Binder design against a halobacterial output domain-containing protein

The target is a halobacterial output domain-containing protein from Halobacteria, possibly a single domain of it.

Target sequence: MSTRIALDDWDRVVEELEAFGRGGEVTTDEDAVRLEFGNARVTVTRAGEVRTGMPLHDFEQTGEATLVLDHDAGELTVEGDDGEYTFRRPGG

Starting minibinder sequence: GSKAVIKLNEELLTPEQKRMVKEAIEELKRLRKEGKKKSVTLFLADPYGAAARIRAGPNFPISFEQN

Modelled complex:
Amino acid sequence: MSTRIALDDWDRVVEELEAFGRGGEVTTDEDAVRLEFGNARVTVTRAGEVRTGMPLHDFEQTGEATLVLDHDAGELTVEGDDGEYTFRRPGG
Amino acid sequence: GSKAVIKLNEELLTPEQKRMVKEAIEELKRLRKEGKKKSVTLFLADPYGAAARIRAGPNFPISFEQN
Repeated sequence: MSTRIALDDWDRVVEELEAFGRGGEVTTDEDAVRLEFGNARVTVTRAGEVRTGMPLHDFEQTGEATLVLDHDAGELTVEGDDGEYTFRRPGG
Repeated sequence: GSKAVIKLNEELLTPEQKRMVKEAIEELKRLRKEGKKKSVTLFLADPYGAAARIRAGPNFPISFEQN
């Protein structure tokens, strides 16, 4: 089952990202949530930025978007105007 | 609207991954030229267990990191 959240719904974004990141390290401040899974990371900001990184690549998204979280599959998808990017955390 | 970018670390890609990415970039260029809306899918598995899947429309920018 996937949960869809508009990126500007900050309270929901924080709640779902904290749950998504509990297998790794989670840092939450007023303006950002940061998840770390070893060499992979995800940052989402209140201003609407999504950044992910792992050794093979960096991804950045700004503007209006929808987050789709599948906690069972360990996937976070960013749906934007020009396509979708899915981050899969290590270990599922 | 929204704006996205992906930057790949070419030095860390396997030869097969590099070939797949370059073919995807060329296909996206063709789709843009022809005005088509079809998407190209890439999957990048990191050696440390994380992975990314990208479904890129013609205007989704994909580039390699610069030195």

All structures and effects described here come from computer prediction, and none has been measured.

Applied to the starting binder, I6R is predicted to be highly detrimental to binding. Ile6, in the binder's first strand, rests against target His57 and Tyr85. Arginine leaves them for a salt bridge with target Glu60 and a backbone hydrogen bond with target Asp58, while the binder's N-terminus loses its bonds to target Glu64 and Asp81. The new charge pair apparently cannot make up for these losses, and the starting design stays.

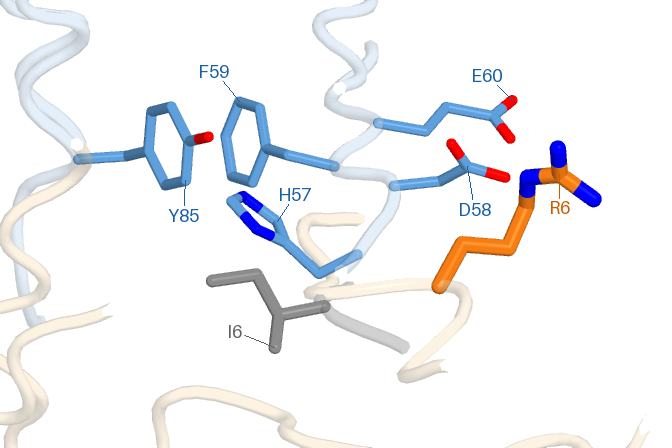
I6R beside target His57, Glu60 and Tyr85, with the old side chain gray, the new one orange and target residues blue. Throughout, dashed lines are the polar contacts of just the one model drawn; a bond that most other predictions lack is treated as absent in the text.

With S2D/A52D/R53F in place, the binder is expected to hold the target more loosely. Binder Ser2 hydrogen-bonds to target Gln61 and Asp81, whereas Asp2 only lies against target Gly63. In the third strand, Asp52 trades alanine's contact with target Tyr85 for hydrogen bonds to Leu56 and His57. Phe53 touches target Thr86 and Arg88 but lacks arginine's salt bridge with Glu75 and backbone bond with Thr86. No single change can be blamed, and all are dropped.

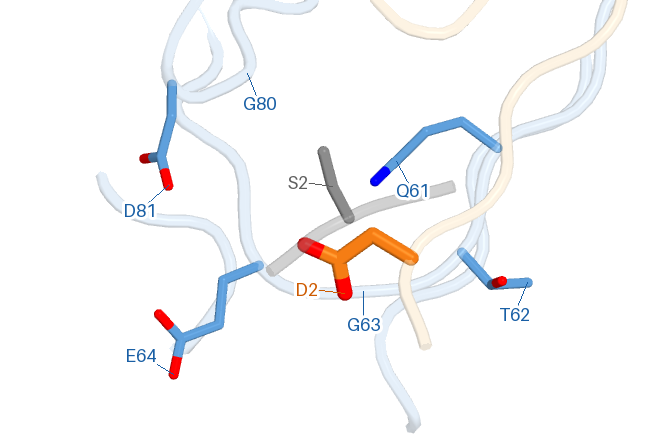
S2D with target Gln61, Gly63 and Asp81.

G57K is tried next, and binding rises, per the model. Gly57, in a binder loop, makes a backbone hydrogen bond with target Asp82. Lysine keeps that bond and lays its side chain against the same residue. The added contact may help, as may a positive charge near the target's acidic Asp81 and Asp82, although no salt bridge appears. This variant becomes the best design so far.

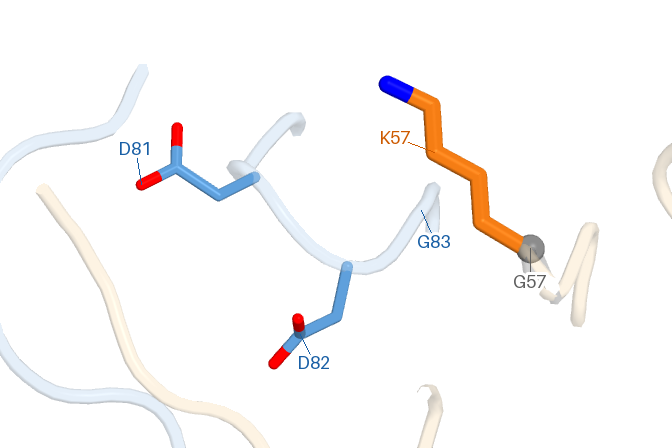
G57K with target Asp81, Asp82 and Gly83.

Applied to that design, L8M/L12D/A51P is predicted to be detrimental. Binder position 8 only grazes target Leu56 and His57 with either side chain, and Asp12 mostly gives up leucine's contact with target Pro55. Pro51 keeps a backbone bond with target Arg88 but loses alanine's packing against it. Proline generally fits strands poorly and aspartate is a weak partner for nonpolar surface, so either could contribute. The set is not kept.

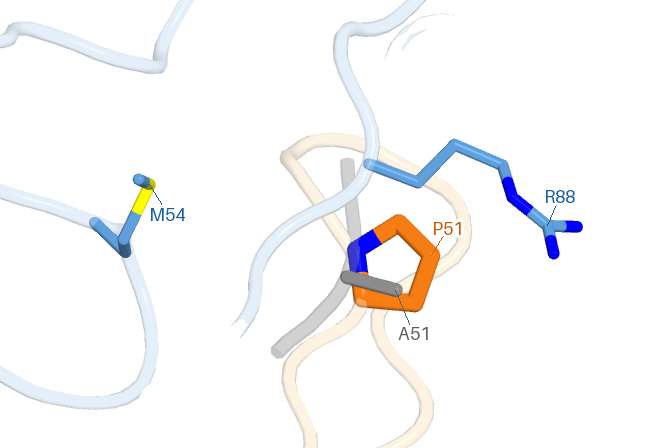
A51P with target Met54 and Arg88.

Once A4I is introduced, the binder is computed to bind more loosely. Ala4, in the first strand, touches target Phe59, and isoleucine reaches target Gln61 as well, while binder Ser2 loses contact with target Gly63. The larger, branched side chain may crowd the pairing of binder and target strands. Alanine stays.

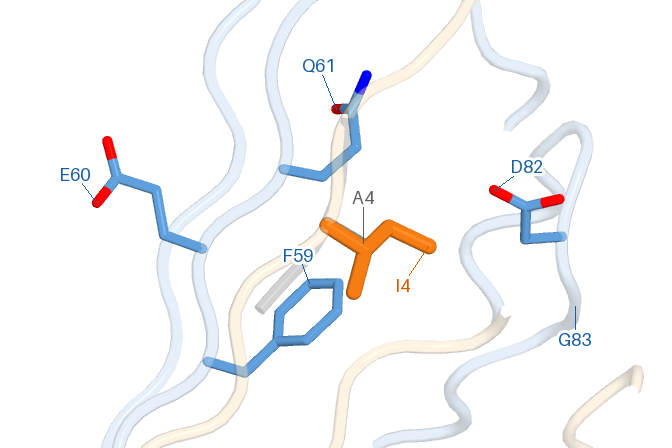
A4I with target Phe59, Gln61 and Asp82.

With D46I, binding holds steady, per the model. Asp46, in the binder's second strand, contacts target Met54, Pro55 and Leu56 and hydrogen-bonds to the Leu56 backbone. Isoleucine retains only the Pro55 and Leu56 contacts. Nonpolar packing may offset the lost bond, but without a gain the change is not carried forward.

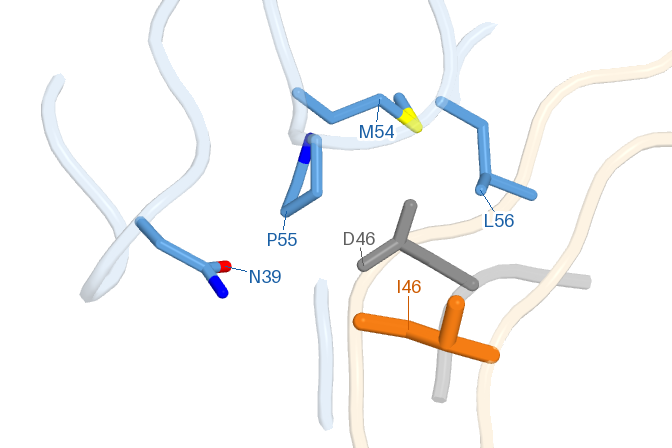
D46I with target Met54, Pro55 and Leu56.

G49W is predicted to be strongly detrimental to binding. Gly49, at the start of the binder's third strand, skims target Arg89 and Pro90, whereas tryptophan settles against target Pro55. Binder Ala4 and Phe43 lose their respective contacts with target Phe59 and Arg88. The chain may need glycine's small size or backbone freedom here, and glycine is retained.

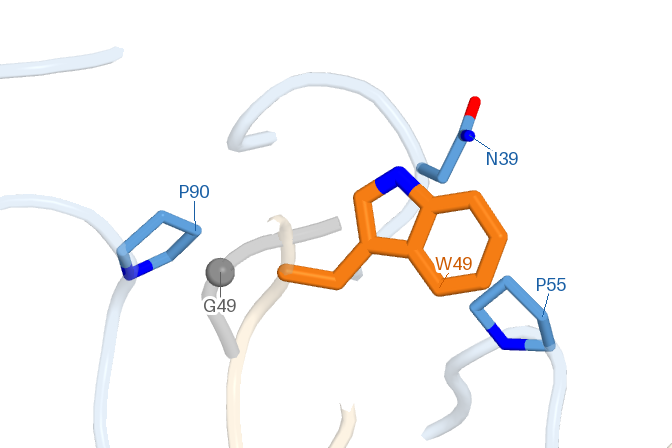
G49W with target Asn39, Pro55 and Pro90.

Carrying A51K, the binder is expected to bind less tightly. Binder Ala51 both touches target Arg88 and pairs with its backbone. Lysine preserves the backbone bond but brings a positive charge close to the arginine, and binder Phe43 loses its own contact there. Repulsion is a plausible cause, though both lysine and the earlier proline also forfeit alanine's close packing. The change is discarded.

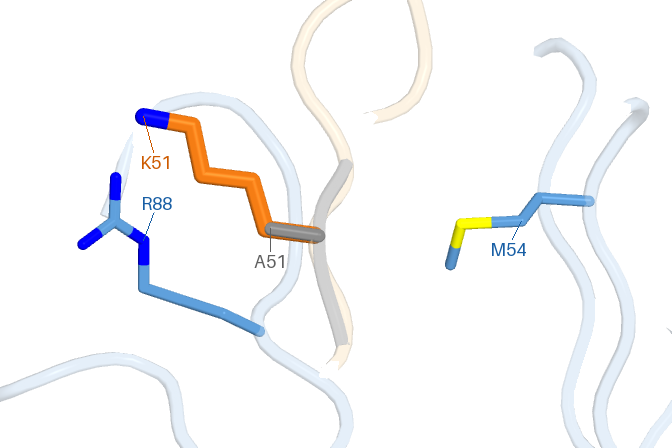
A51K with target Met54 and Arg88.

F43D is tried, and modelled binding drops. Phe43, in the binder's second strand, lies against target Arg88, while aspartate makes no lasting contact with the target. Although its charge complements arginine, it is probably too short to replace an aromatic ring, which offers a broad face for the arginine to rest on. Phenylalanine stays.

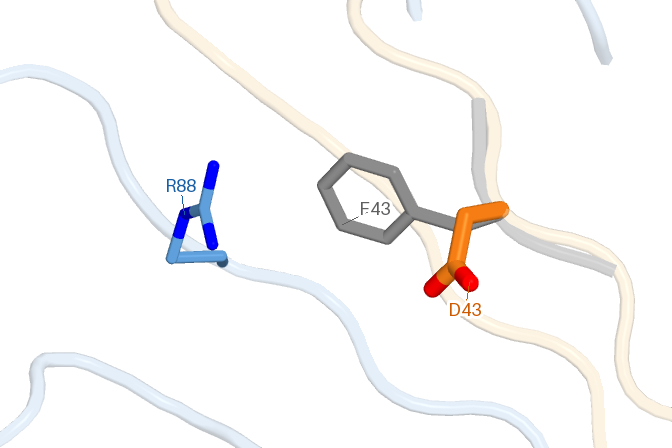
F43D with target Arg88.

Applied to the best design so far, Q17A is predicted to weaken binding. Gln17, in the binder's helix, only brushes target Leu56. Alanine has no stable contact, and nearby binder Leu13 also loses its hold on Leu56. Glutamine may help position this part of the binder, and it is kept.

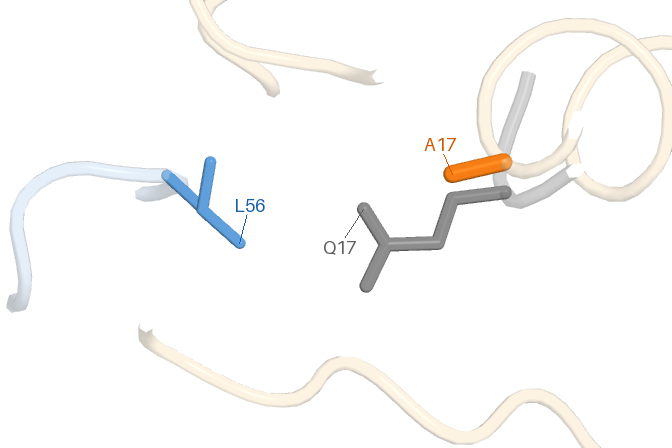
Q17A with target Leu56.

Once N9L is made, the binder is computed to bind far more loosely. Asn9, in the first strand, touches target Leu56 and forms a backbone hydrogen bond with it. Leucine keeps the contact but not the bond. The whole pose shifts, and the binder's N-terminus loses interactions with target Gly63, Glu64 and Asp81. Asparagine seems to help hold the strand in place, so it remains.

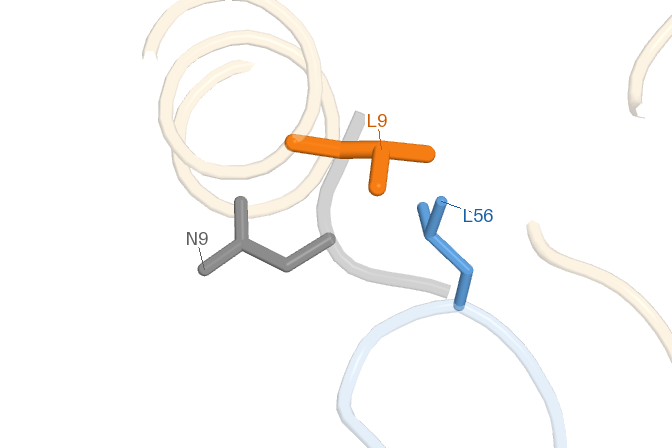
N9L with target Leu56, with the old binder laid onto the new pose.

With Q17E, binding falls, per the model. Glutamate grazes target Leu56 just as binder Gln17 does, so the local contacts do not explain the result. Farther away, binder Ala4 and Phe43 lose contact with target Phe59 and Arg88, respectively. Taken with Q17A, this suggests a preference for the long, neutral amide, and the change is dropped.

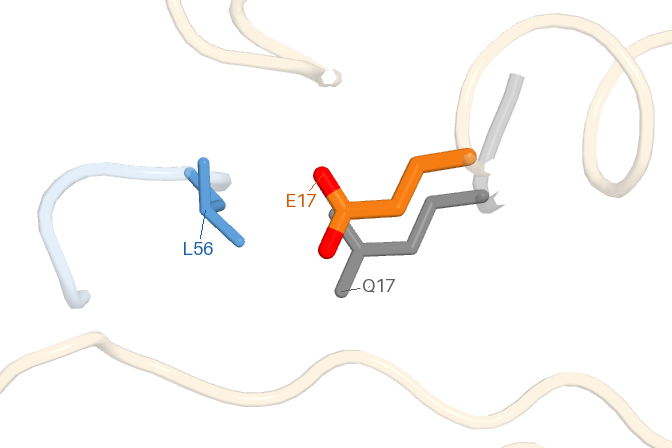
Q17E with target Leu56.

A50V is predicted to be very detrimental to binding. Ala50, in the binder's third strand, touches target Met54, and valine adds target Ala40, Phe87 and Pro90. Here too, binder Ala4 and Phe43 lose their target contacts. The extra neighbors may reflect crowding in a space suited to a methyl group. Alanine is retained.

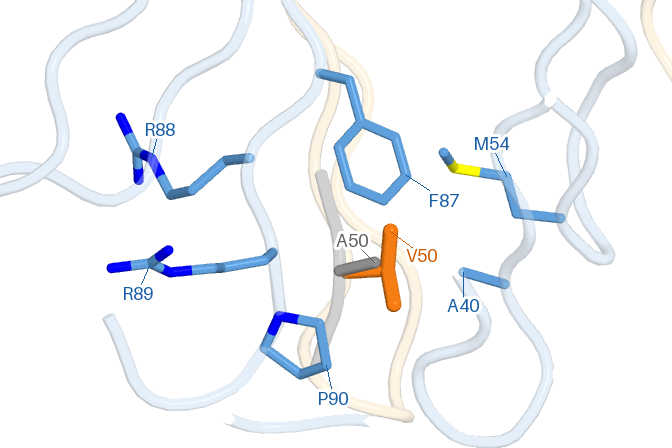
A50V with target Ala40, Met54, Phe87 and Pro90.

With E65Q in place, the binder is expected to bind more tightly. Glu65, in the binder's fourth strand, puts a negative charge close to target Asp58. Glutamine has nearly the same shape but is neutral, and it hydrogen-bonds to that aspartate. Replacing repulsion with a bond likely explains the gain. This variant, which also carries G57K, is now the best design so far.

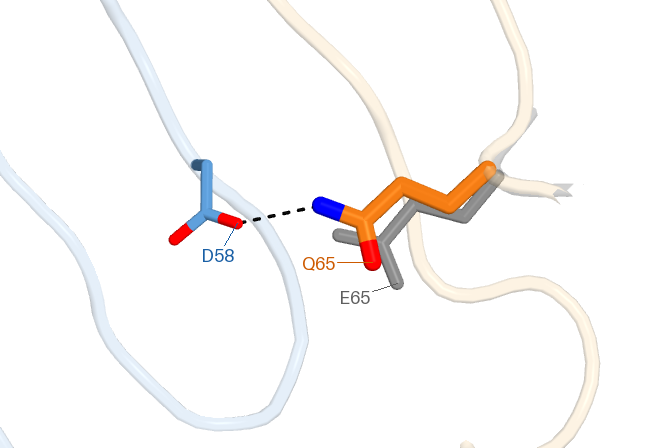
E65Q with target Asp58.

K3S/L12A/F43Y is tried, and predicted binding is about unchanged. Binder Ser3 keeps lysine's backbone bond with target Thr62, an interaction that needs no particular side chain. Ala12 touches target Leu56 where leucine touched Pro55. Tyr43 remains aromatic and hydrogen-bonds to target Arg88 in place of phenylalanine's packing. The changes may each be tolerated or may cancel out, and none is carried forward.

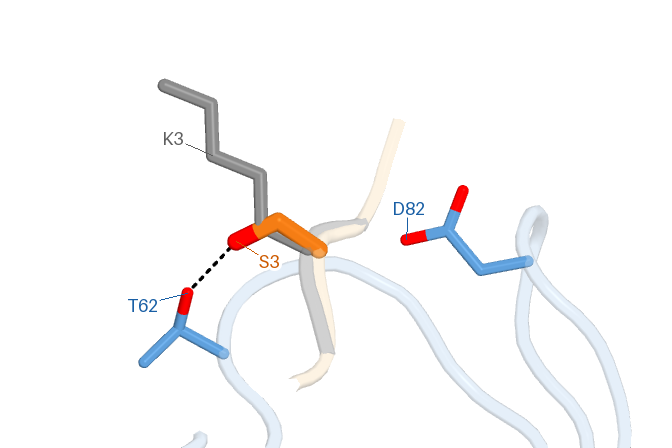
K3S with target Thr62 and Asp82.

Applied to the best design so far, A45L is predicted to be detrimental. Ala45, in the binder's second strand, has only a faint contact with target Leu56. Leucine adds an equally faint one with target Arg88, while binder Phe43 loses its packing against that arginine. The extra bulk may disturb a better contact than it supplies, and alanine stays.

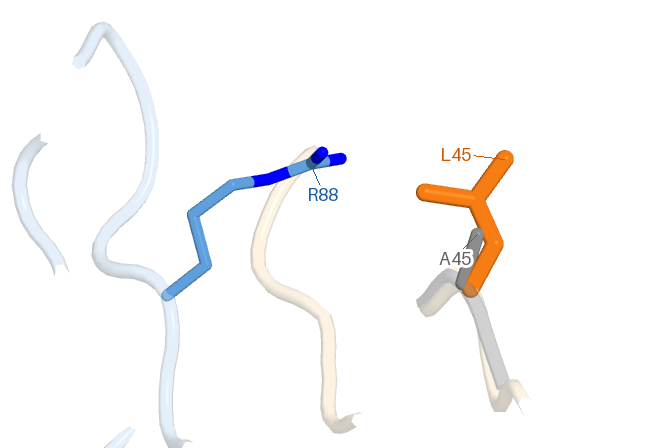
A45L with target Arg88.

Once A4R is introduced, the binder is computed to bind much more loosely. Binder Ala4 now touches target Phe59 and Gln61. Arginine keeps both and adds a contact with target Gly80, a hydrogen bond to Gln61 and a salt bridge with Asp82. However, binder Gly1 and Ser2 lose their bonds to target Glu64 and Asp81, respectively. As with isoleucine, a larger residue seems to unseat the N-terminus, and the change is discarded.

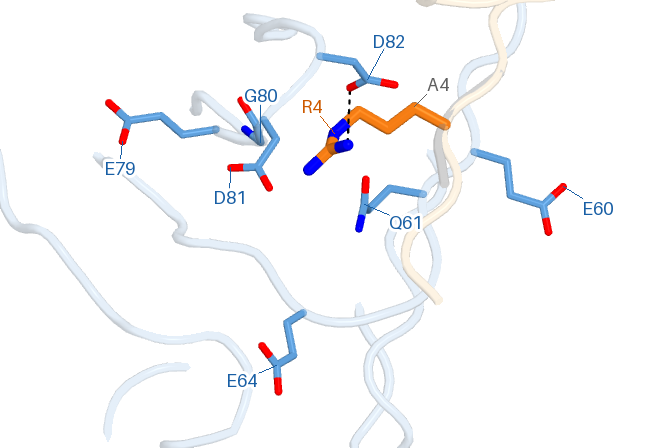
A4R with target Gln61, Glu64, Gly80, Asp81 and Asp82.

With I6L/M20Q/D46E, binding rises, per the model. Binder Leu6 stays against target His57 but lacks isoleucine's contact with Tyr85. Binder position 20 has no lasting target contact as either methionine or glutamine. Asp46 at this stage only rests against target Met54 and Pro55, while the longer Glu46 touches Met54 and Leu56 and hydrogen-bonds to His57 and the Leu56 backbone. Binder Leu44 and Pro47 also gain contacts with target His57 and Pro55, respectively. Glutamate's reach is a plausible contributor, but no variant isolates it. All three changes are kept.

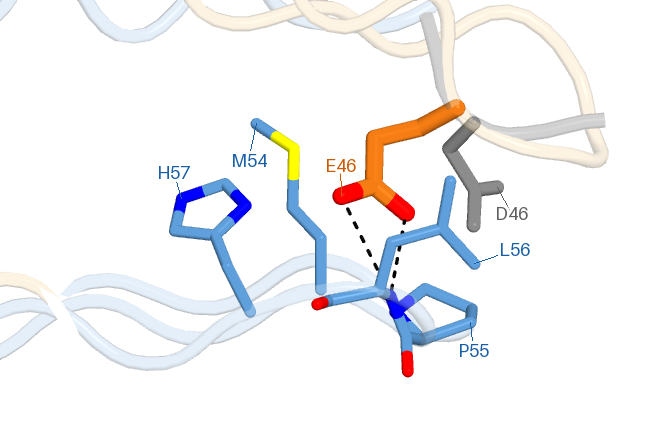
D46E with target Met54, Pro55, Leu56 and His57.

The best design overall carries I6L/M20Q/D46E/G57K/E65Q. It is predicted to bind far better than the starting design, and its modelled interface is confident.

Final sequence: GSKAVLKLNEELLTPEQKRQVKEAIEELKRLRKEGKKKSVTLFLAEPYGAAARIRAKPNFPISFQQN

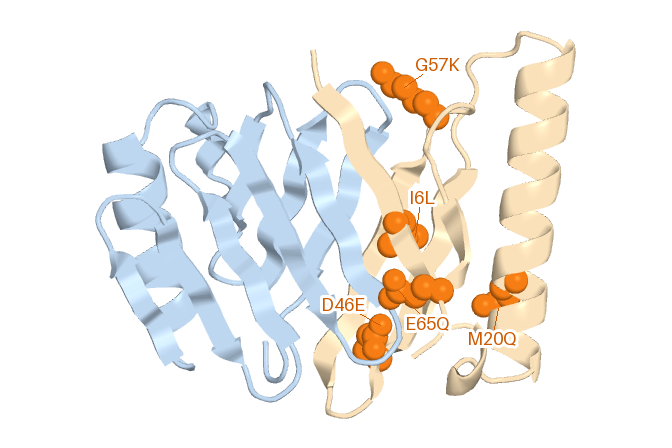
The final complex, with the target pale blue, the binder pale orange and side chains that differ from the start as orange spheres.

The predictions favor a binder that pairs its backbone with two stretches of the target. Binder residues 1 to 9 run along target Glu64 to Leu56, and binder residues 51 to 57 run along target Arg88 to Asp82. These pairings appear to need small side chains at binder positions 4, 49, 50 and 51, asparagine at 9, and a nonpolar residue such as leucine or isoleucine at 6, against target His57. Alanine at 45 and glutamine at 17 are also preferred, despite their slight contact.

Around this core, the predictions favor an aromatic ring at binder position 43 for target Arg88, lysine at 57 beside target Asp82, and a neutral amide at 65 for target Asp58. Binder Arg53 and Arg55 form salt bridges with target Glu75 and Glu84, though neither is tested alone. Position 46 accepts isoleucine as well as aspartate, and has glutamate in the best design. The things to avoid are like charges near target Asp58 or Arg88, bulk at the small positions, and side chains that gain a contact or salt bridge at the cost of the N-terminal hydrogen bonds.